Our target is a protein adenylyltransferase, and the binder is a nanobody. The site combines a helical face, where hydrophobic side chains sit beside acidic ones, with a neighboring strand whose backbone is open to hydrogen bonding.

Here is the target: MKSLEEIKNILNAHKEELRRRYKVKELGIFGSYVRSKQKEGSDIDILAEFENEMELGGFEYIGLMTDLEDYLRETLNIKPHLASKKHAMASDKWELIKNEVVYVFVETKNANKIEI

And here is the starting nanobody: QVQLVESGGALVQPGGSLRLSCAASGFSVIAARPRWYRQAPGKEREWVAAIYGKFGRTTYEDSVKGRFTISRDDARNTVYLQMNSLKPEDTAVYYCAAEEAYFDSDFYFRQTPQHWGQGTQVTVSS

Predicted complex (target, then binder):
Amino acid sequence: MKSLEEIKNILNAHKEELRRRYKVKELGIFGSYVRSKQKEGSDIDILAEFENEMELGGFEYIGLMTDLEDYLRETLNIKPHLASKKHAMASDKWELIKNEVVYVFVETKNANKIEI
Amino acid sequence: QVQLVESGGALVQPGGSLRLSCAASGFSVIAARPRWYRQAPGKEREWVAAIYGKFGRTTYEDSVKGRFTISRDDARNTVYLQMNSLKPEDTAVYYCAAEEAYFDSDFYFRQTPQHWGQGTQVTVSS
Repeated sequence: MKSLEEIKNILNAHKEELRRRYKVKELGIFGSYVRSKQKEGSDIDILAEFENEMELGGFEYIGLMTDLEDYLRETLNIKPHLASKKHAMASDKWELIKNEVVYVFVETKNANKIEI
Repeated sequence: QVQLVESGGALVQPGGSLRLSCAASGFSVIAARPRWYRQAPGKEREWVAAIYGKFGRTTYEDSVKGRFTISRDDARNTVYLQMNSLKPEDTAVYYCAAEEAYFDSDFYFRQTPQHWGQGTQVTVSS
């Protein structure tokens, strides 16, 4: 059974493909895996945001979620329980999710890379 | 109302070609997981091909790889199965099926149980 940190490491290792092919802008983990209460066979709650989301038609958006679900299931070997960030932000549960979610991708400006 | 209607089944000679169509109504094929199944006389229904997602990822049962092609026309909301190099063992009723994808009231991505069409008969015989 994988830990939160192990899952974050796997997803970061696939970051470029997730962004380039699957159009993912950001992934967040929430629910039992963040609380360390996951059991064998637990679904993983994943919050997904796509690049240029506001320009997508509804069916295109659902198609991207379908592709992402299949990819994450294969990559993690855990059933993902995907949540749309767009829809979650509009829900009455957003404050709970917002305060719990752990975002996966580390976007650090490297202080050792100096542009002159 | 959700509906899947197959058409295009026929009697063809070995080595021939046939294109099946599956017209969907009540949902969008992009927002679904369309699949083709077939059931030969006296056999269990078996999966044949699937097309998924915005990118149209395709997968095939081994015995049809290279001979059959699943595709979809998003504008016509229709899924196709192009069958080439047909053999007598391809004789079956072919079914279109799909799980419909949606977001529930809590923002989770979900699928319905599989919807089924009525089937279309393909017979490959001399």

Residues are numbered sequentially along each chain, without an antibody numbering scheme. Every complex we discuss is a computed model, and every binding outcome is a prediction drawn from such models. At the start, the binder's CDR1 and CDR2 lie mainly along the target helix running from F59 to D70, while CDR3 spans that helix and the strand from H81 to S84. Each step makes an edit to the best design so far, which we call the incumbent.

We begin in CDR1, where binding with A31L is predicted to hold. The alanine rests against target I62, whereas leucine only grazes target F59. Nearby contacts shuffle: binder I30 picks up I62, binder D74 replaces S28 against F59, and binder R33 loses its salt bridge to target E69. Gains and losses seem to cancel, and we keep alanine.

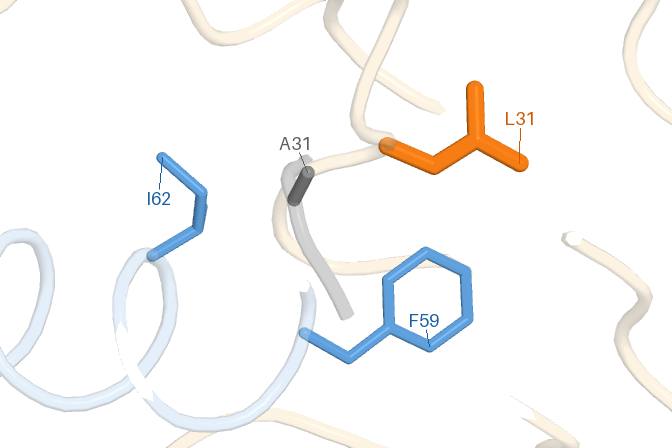
A31L beside target F59 and I62, with the old side chain in gray, the new one in orange and target residues in blue. These views use one predicted model apiece and draw its polar contacts as dashes; the text counts only contacts that most of the models share.

Once we consider F55H, in CDR2, binding is expected to decrease relative to the incumbent. The phenylalanine lies against target R21, Y22 and D67, with a backbone hydrogen bond to D67. The histidine variant cannot be placed reliably, so we can only infer that a smaller, more polar ring covers this patch less well. F55 stays.

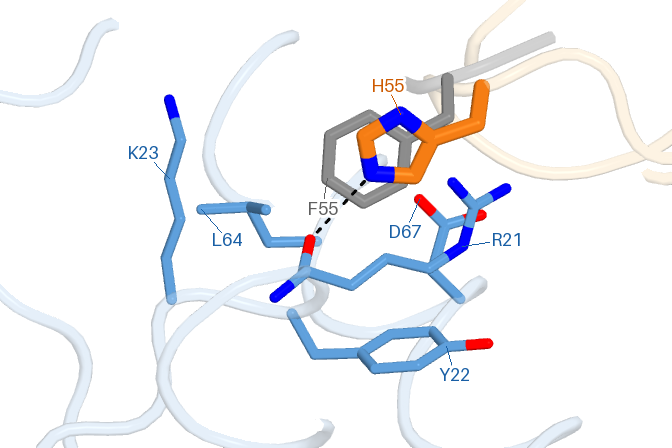
F55H with target R21, Y22, K23, L64 and D67.

The predicted outcome of I30T for engagement of the target is a loss. This CDR1 isoleucine leans on the ring of target F59. Threonine keeps the branched shape but is shorter and carries a hydroxyl, probably a poorer match for a hydrophobic ring. Its modeled complex is uncertain, and we retain I30.

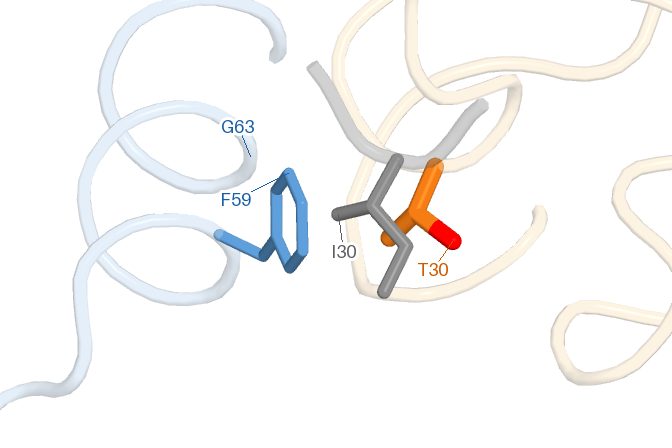
I30T near target F59 and G63.

Moving to CDR3, binding with F109L is predicted to improve. Phenylalanine touches target I62, M65, T66, E69 and L82. Leucine keeps only the packing against M65 and E69, along with the backbone hydrogen bond to L82. Touching less can evidently go with a better ranking, perhaps because a compact hydrophobic side chain fits more easily where helix and strand meet. F109L enters the incumbent.

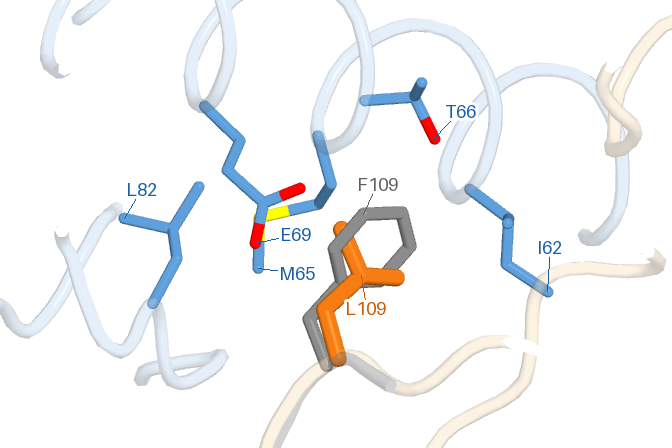
F109L among target I62, M65, T66, E69 and L82.

With L109W at the same position, we expect binding to fall far below the incumbent's. Where leucine sits against target M65 and E69, tryptophan yields no dependable arrangement. The order is leucine, then phenylalanine, then tryptophan, which suggests that room here is limited. Leucine remains.

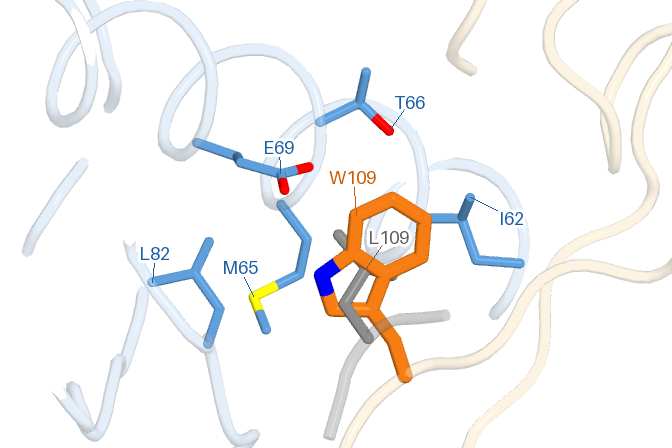
L109W among target I62, M65, T66, E69 and L82.

Next door, the computed outcome of R110K is essentially no change. Arginine and lysine both carry a positive charge, and both merely brush target H81. Elsewhere, binder R33 gains packing against target T66, while binder F55 loses its packing against target D67. Position 110 looks peripheral, and we keep arginine.

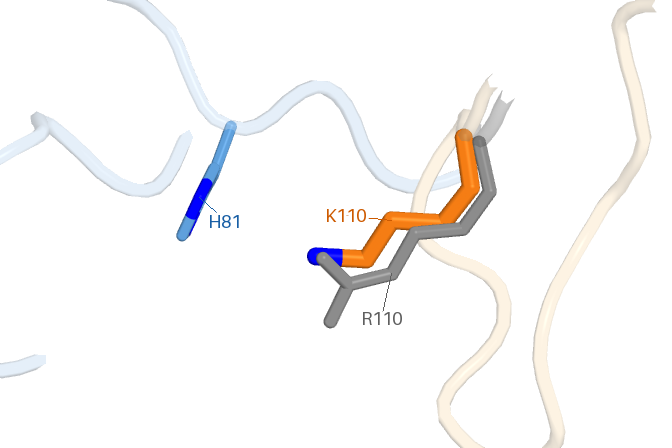
R110K beside target H81.

Binding with F103S is predicted to worsen sharply. This CDR3 ring nestles among target Y61, I62 and M65 on the helix and reaches across to S84 and H87. The serine variant has no trustworthy placement, and a small polar side chain would presumably leave that largely hydrophobic hollow unfilled. F103 stays.

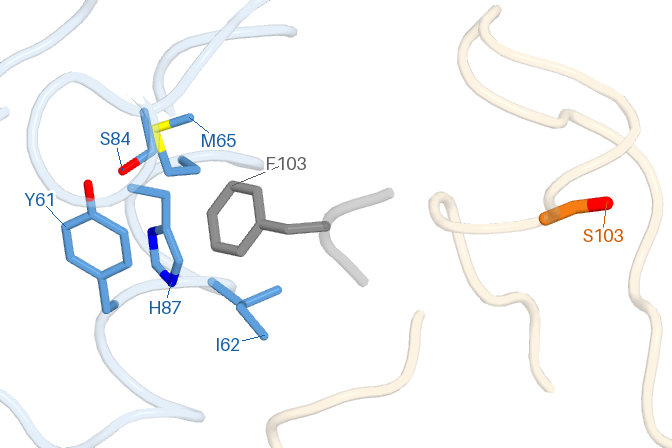
F103S laid onto the earlier design's pose, with target Y61, I62, M65, S84 and H87.

When we turn to R57F, in CDR2, binding is expected to drop relative to the incumbent. The arginine only skims target D70 and Y71, and the variant's position is unresolved, so direct contacts explain little. A positive charge may simply suit this acidic part of the target better than a neutral ring does. We keep R57.

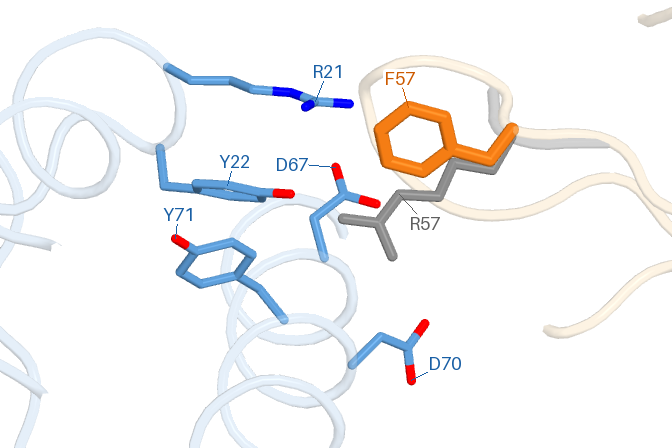
R57F laid onto the earlier design's pose, with target R21, Y22, D67, D70 and Y71.

Back in CDR3, the predicted outcome of Y108A is a large loss. Tyrosine lies against target F30, H81 and A83 and hydrogen bonds to target D45. The model cannot settle on a complex for the variant, plausibly because a methyl group supplies neither the broad surface nor the polar tip. The incumbent stands.

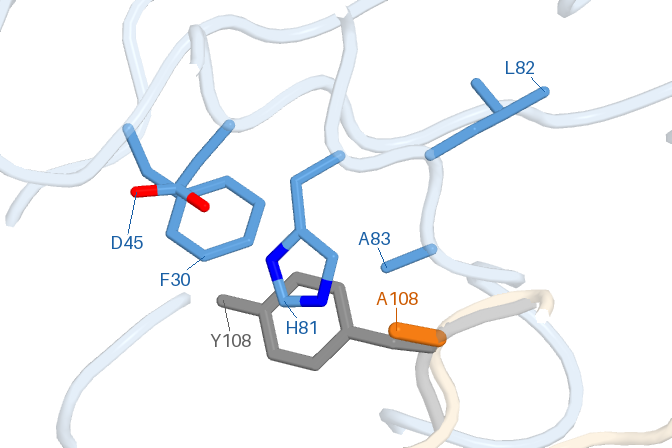
Y108A with target F30, D45, H81, L82 and A83.

Modeled binding with Y108S also worsens greatly, again without a reliable complex. Serine does have a hydroxyl, but it sits close to the backbone, probably out of reach of target D45, and there is no ring to cover F30 or H81. A hydroxyl alone appears insufficient, so Y108 remains.

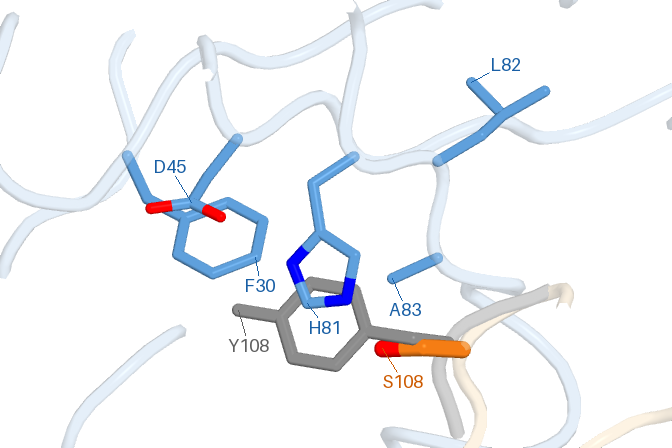
Y108S with target F30, D45, H81, L82 and A83.

Once we consider F103T, binding is expected to decrease steeply from the incumbent. Threonine offers a methyl group more than serine, yet this variant has no credible placement either. Neither small residue seems able to span from target Y61 to H87 as the ring does, and we keep phenylalanine.

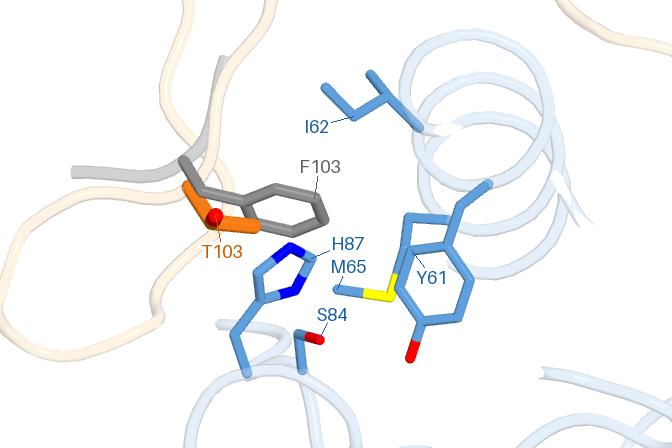
F103T among target Y61, I62, M65, S84 and H87.

The predicted outcome of F107Y, also in CDR3, is a loss. Phenylalanine contacts target A83, H87, A88, S91, K93 and I97, while its backbone pairs with that of S84. Tyrosine preserves the backbone bond but gives up A83, K93 and I97. The added hydroxyl may be hard to accommodate, and the edit is set aside.

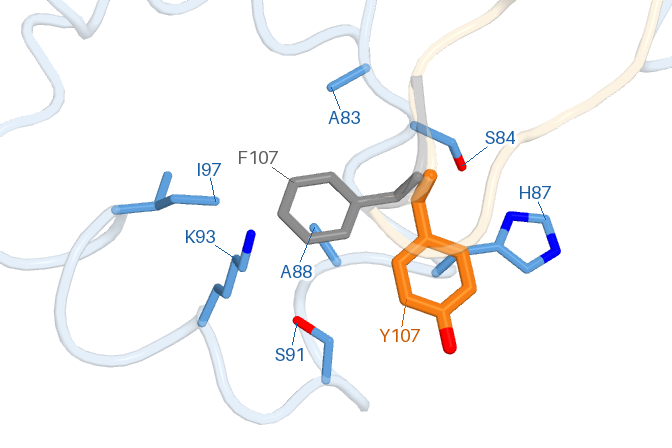
F107Y with target A83, S84, H87, A88, S91, K93 and I97.

Binding with F107G is predicted to improve greatly. All of the ring's packing disappears, leaving just the backbone hydrogen bond to target S84, so the contacts alone do not explain the gain. One reading that also fits tyrosine is that a ring crowds this spot, while glycine, small and flexible, lets the loop meet the strand with less strain. F107G joins F109L in the incumbent.

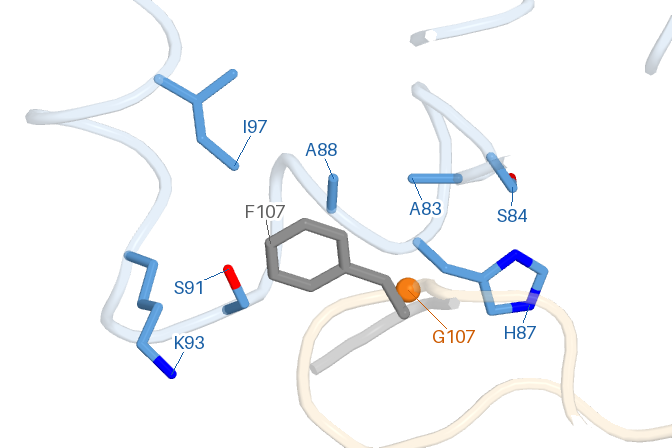
F107G with target A83, S84, H87, A88, S91, K93 and I97.

With Y52Q, in CDR2, we expect binding to rise far above the incumbent's. Tyrosine presses against target D70 and hydrogen bonds to it. Glutamine keeps a hydrogen bond to D70 but rests on target T66, while binder R33 loses its salt bridge to D70. A slimmer, flexible polar side chain may follow the helix surface more comfortably. We carry Y52Q forward.

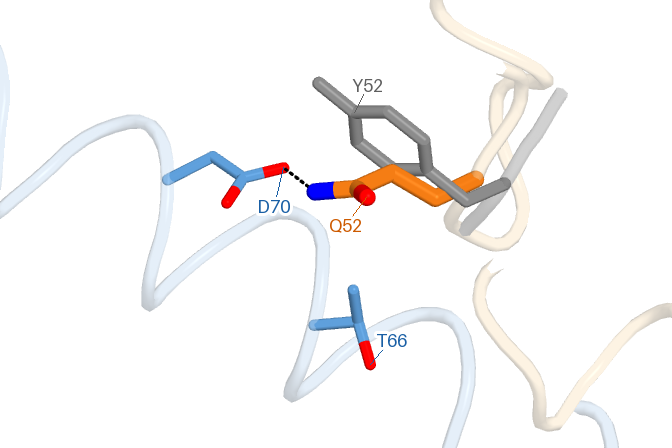
Y52Q beside target T66 and D70.

The computed outcome of P34M for engagement of the target is an improvement. Neither residue at this CDR1 position makes lasting contact with the target. However, the neighboring binder R33 regains its salt bridge to target D70, as binder Q52 loses its hydrogen bond there. The effect is presumably indirect: replacing proline frees the backbone and may help position R33. P34M is kept.

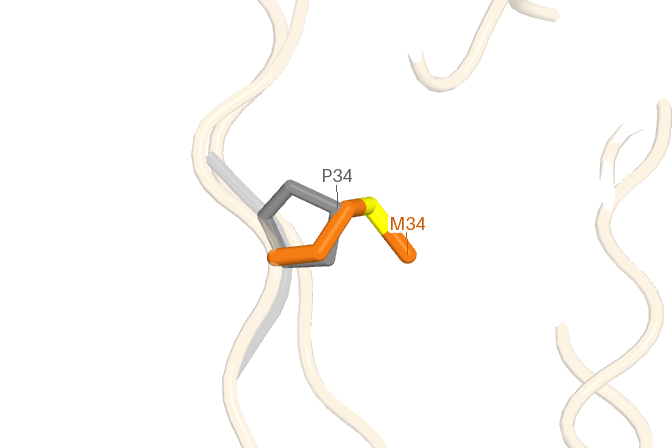
P34M, with no target residue close enough to be drawn.

The best design overall therefore carries P34M, Y52Q, F107G and F109L. Its predicted binding is far better than the starting nanobody's, and its interface is modeled with confidence.

Here is its sequence: QVQLVESGGALVQPGGSLRLSCAASGFSVIAARMRWYRQAPGKEREWVAAIQGKFGRTTYEDSVKGRFTISRDDARNTVYLQMNSLKPEDTAVYYCAAEEAYFDSDGYLRQTPQHWGQGTQVTVSS

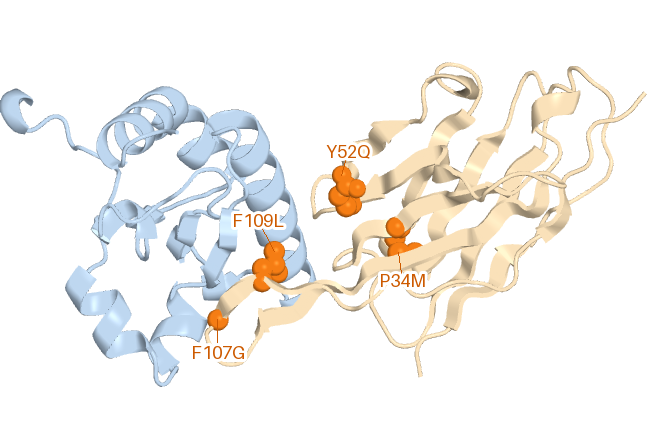
The whole final complex, with the target in pale blue, the binder in pale orange and the side chains that differ from the start as orange spheres.

So what does this target want from a binder? In CDR3, the predictions favor backbone pairing with target L82 and S84, flanked by well-placed rings: binder F103 between helix and strand, and binder Y108 reaching target D45. They prefer glycine at 107 and a medium-sized hydrophobic residue, leucine, at 109.

Along the helical face, they favor hydrophobic binder I30 against target F59, and binder F55 against target R21 and Y22. Near the acidic stretch they favor polar and positive side chains: in the final model, binder Q52 lies on target T66, binder R33 pairs with E69 and D70, and binder R57 pairs with E74. Just behind the interface, methionine is preferred to proline at binder position 34.

The predictions argue against small residues at 103 or 108, more polar replacements at 30 or 55, and trading the charge at 57 for a ring. They also disfavor aromatic bulk at 52, 107 and 109, even where that bulk touches more of the target.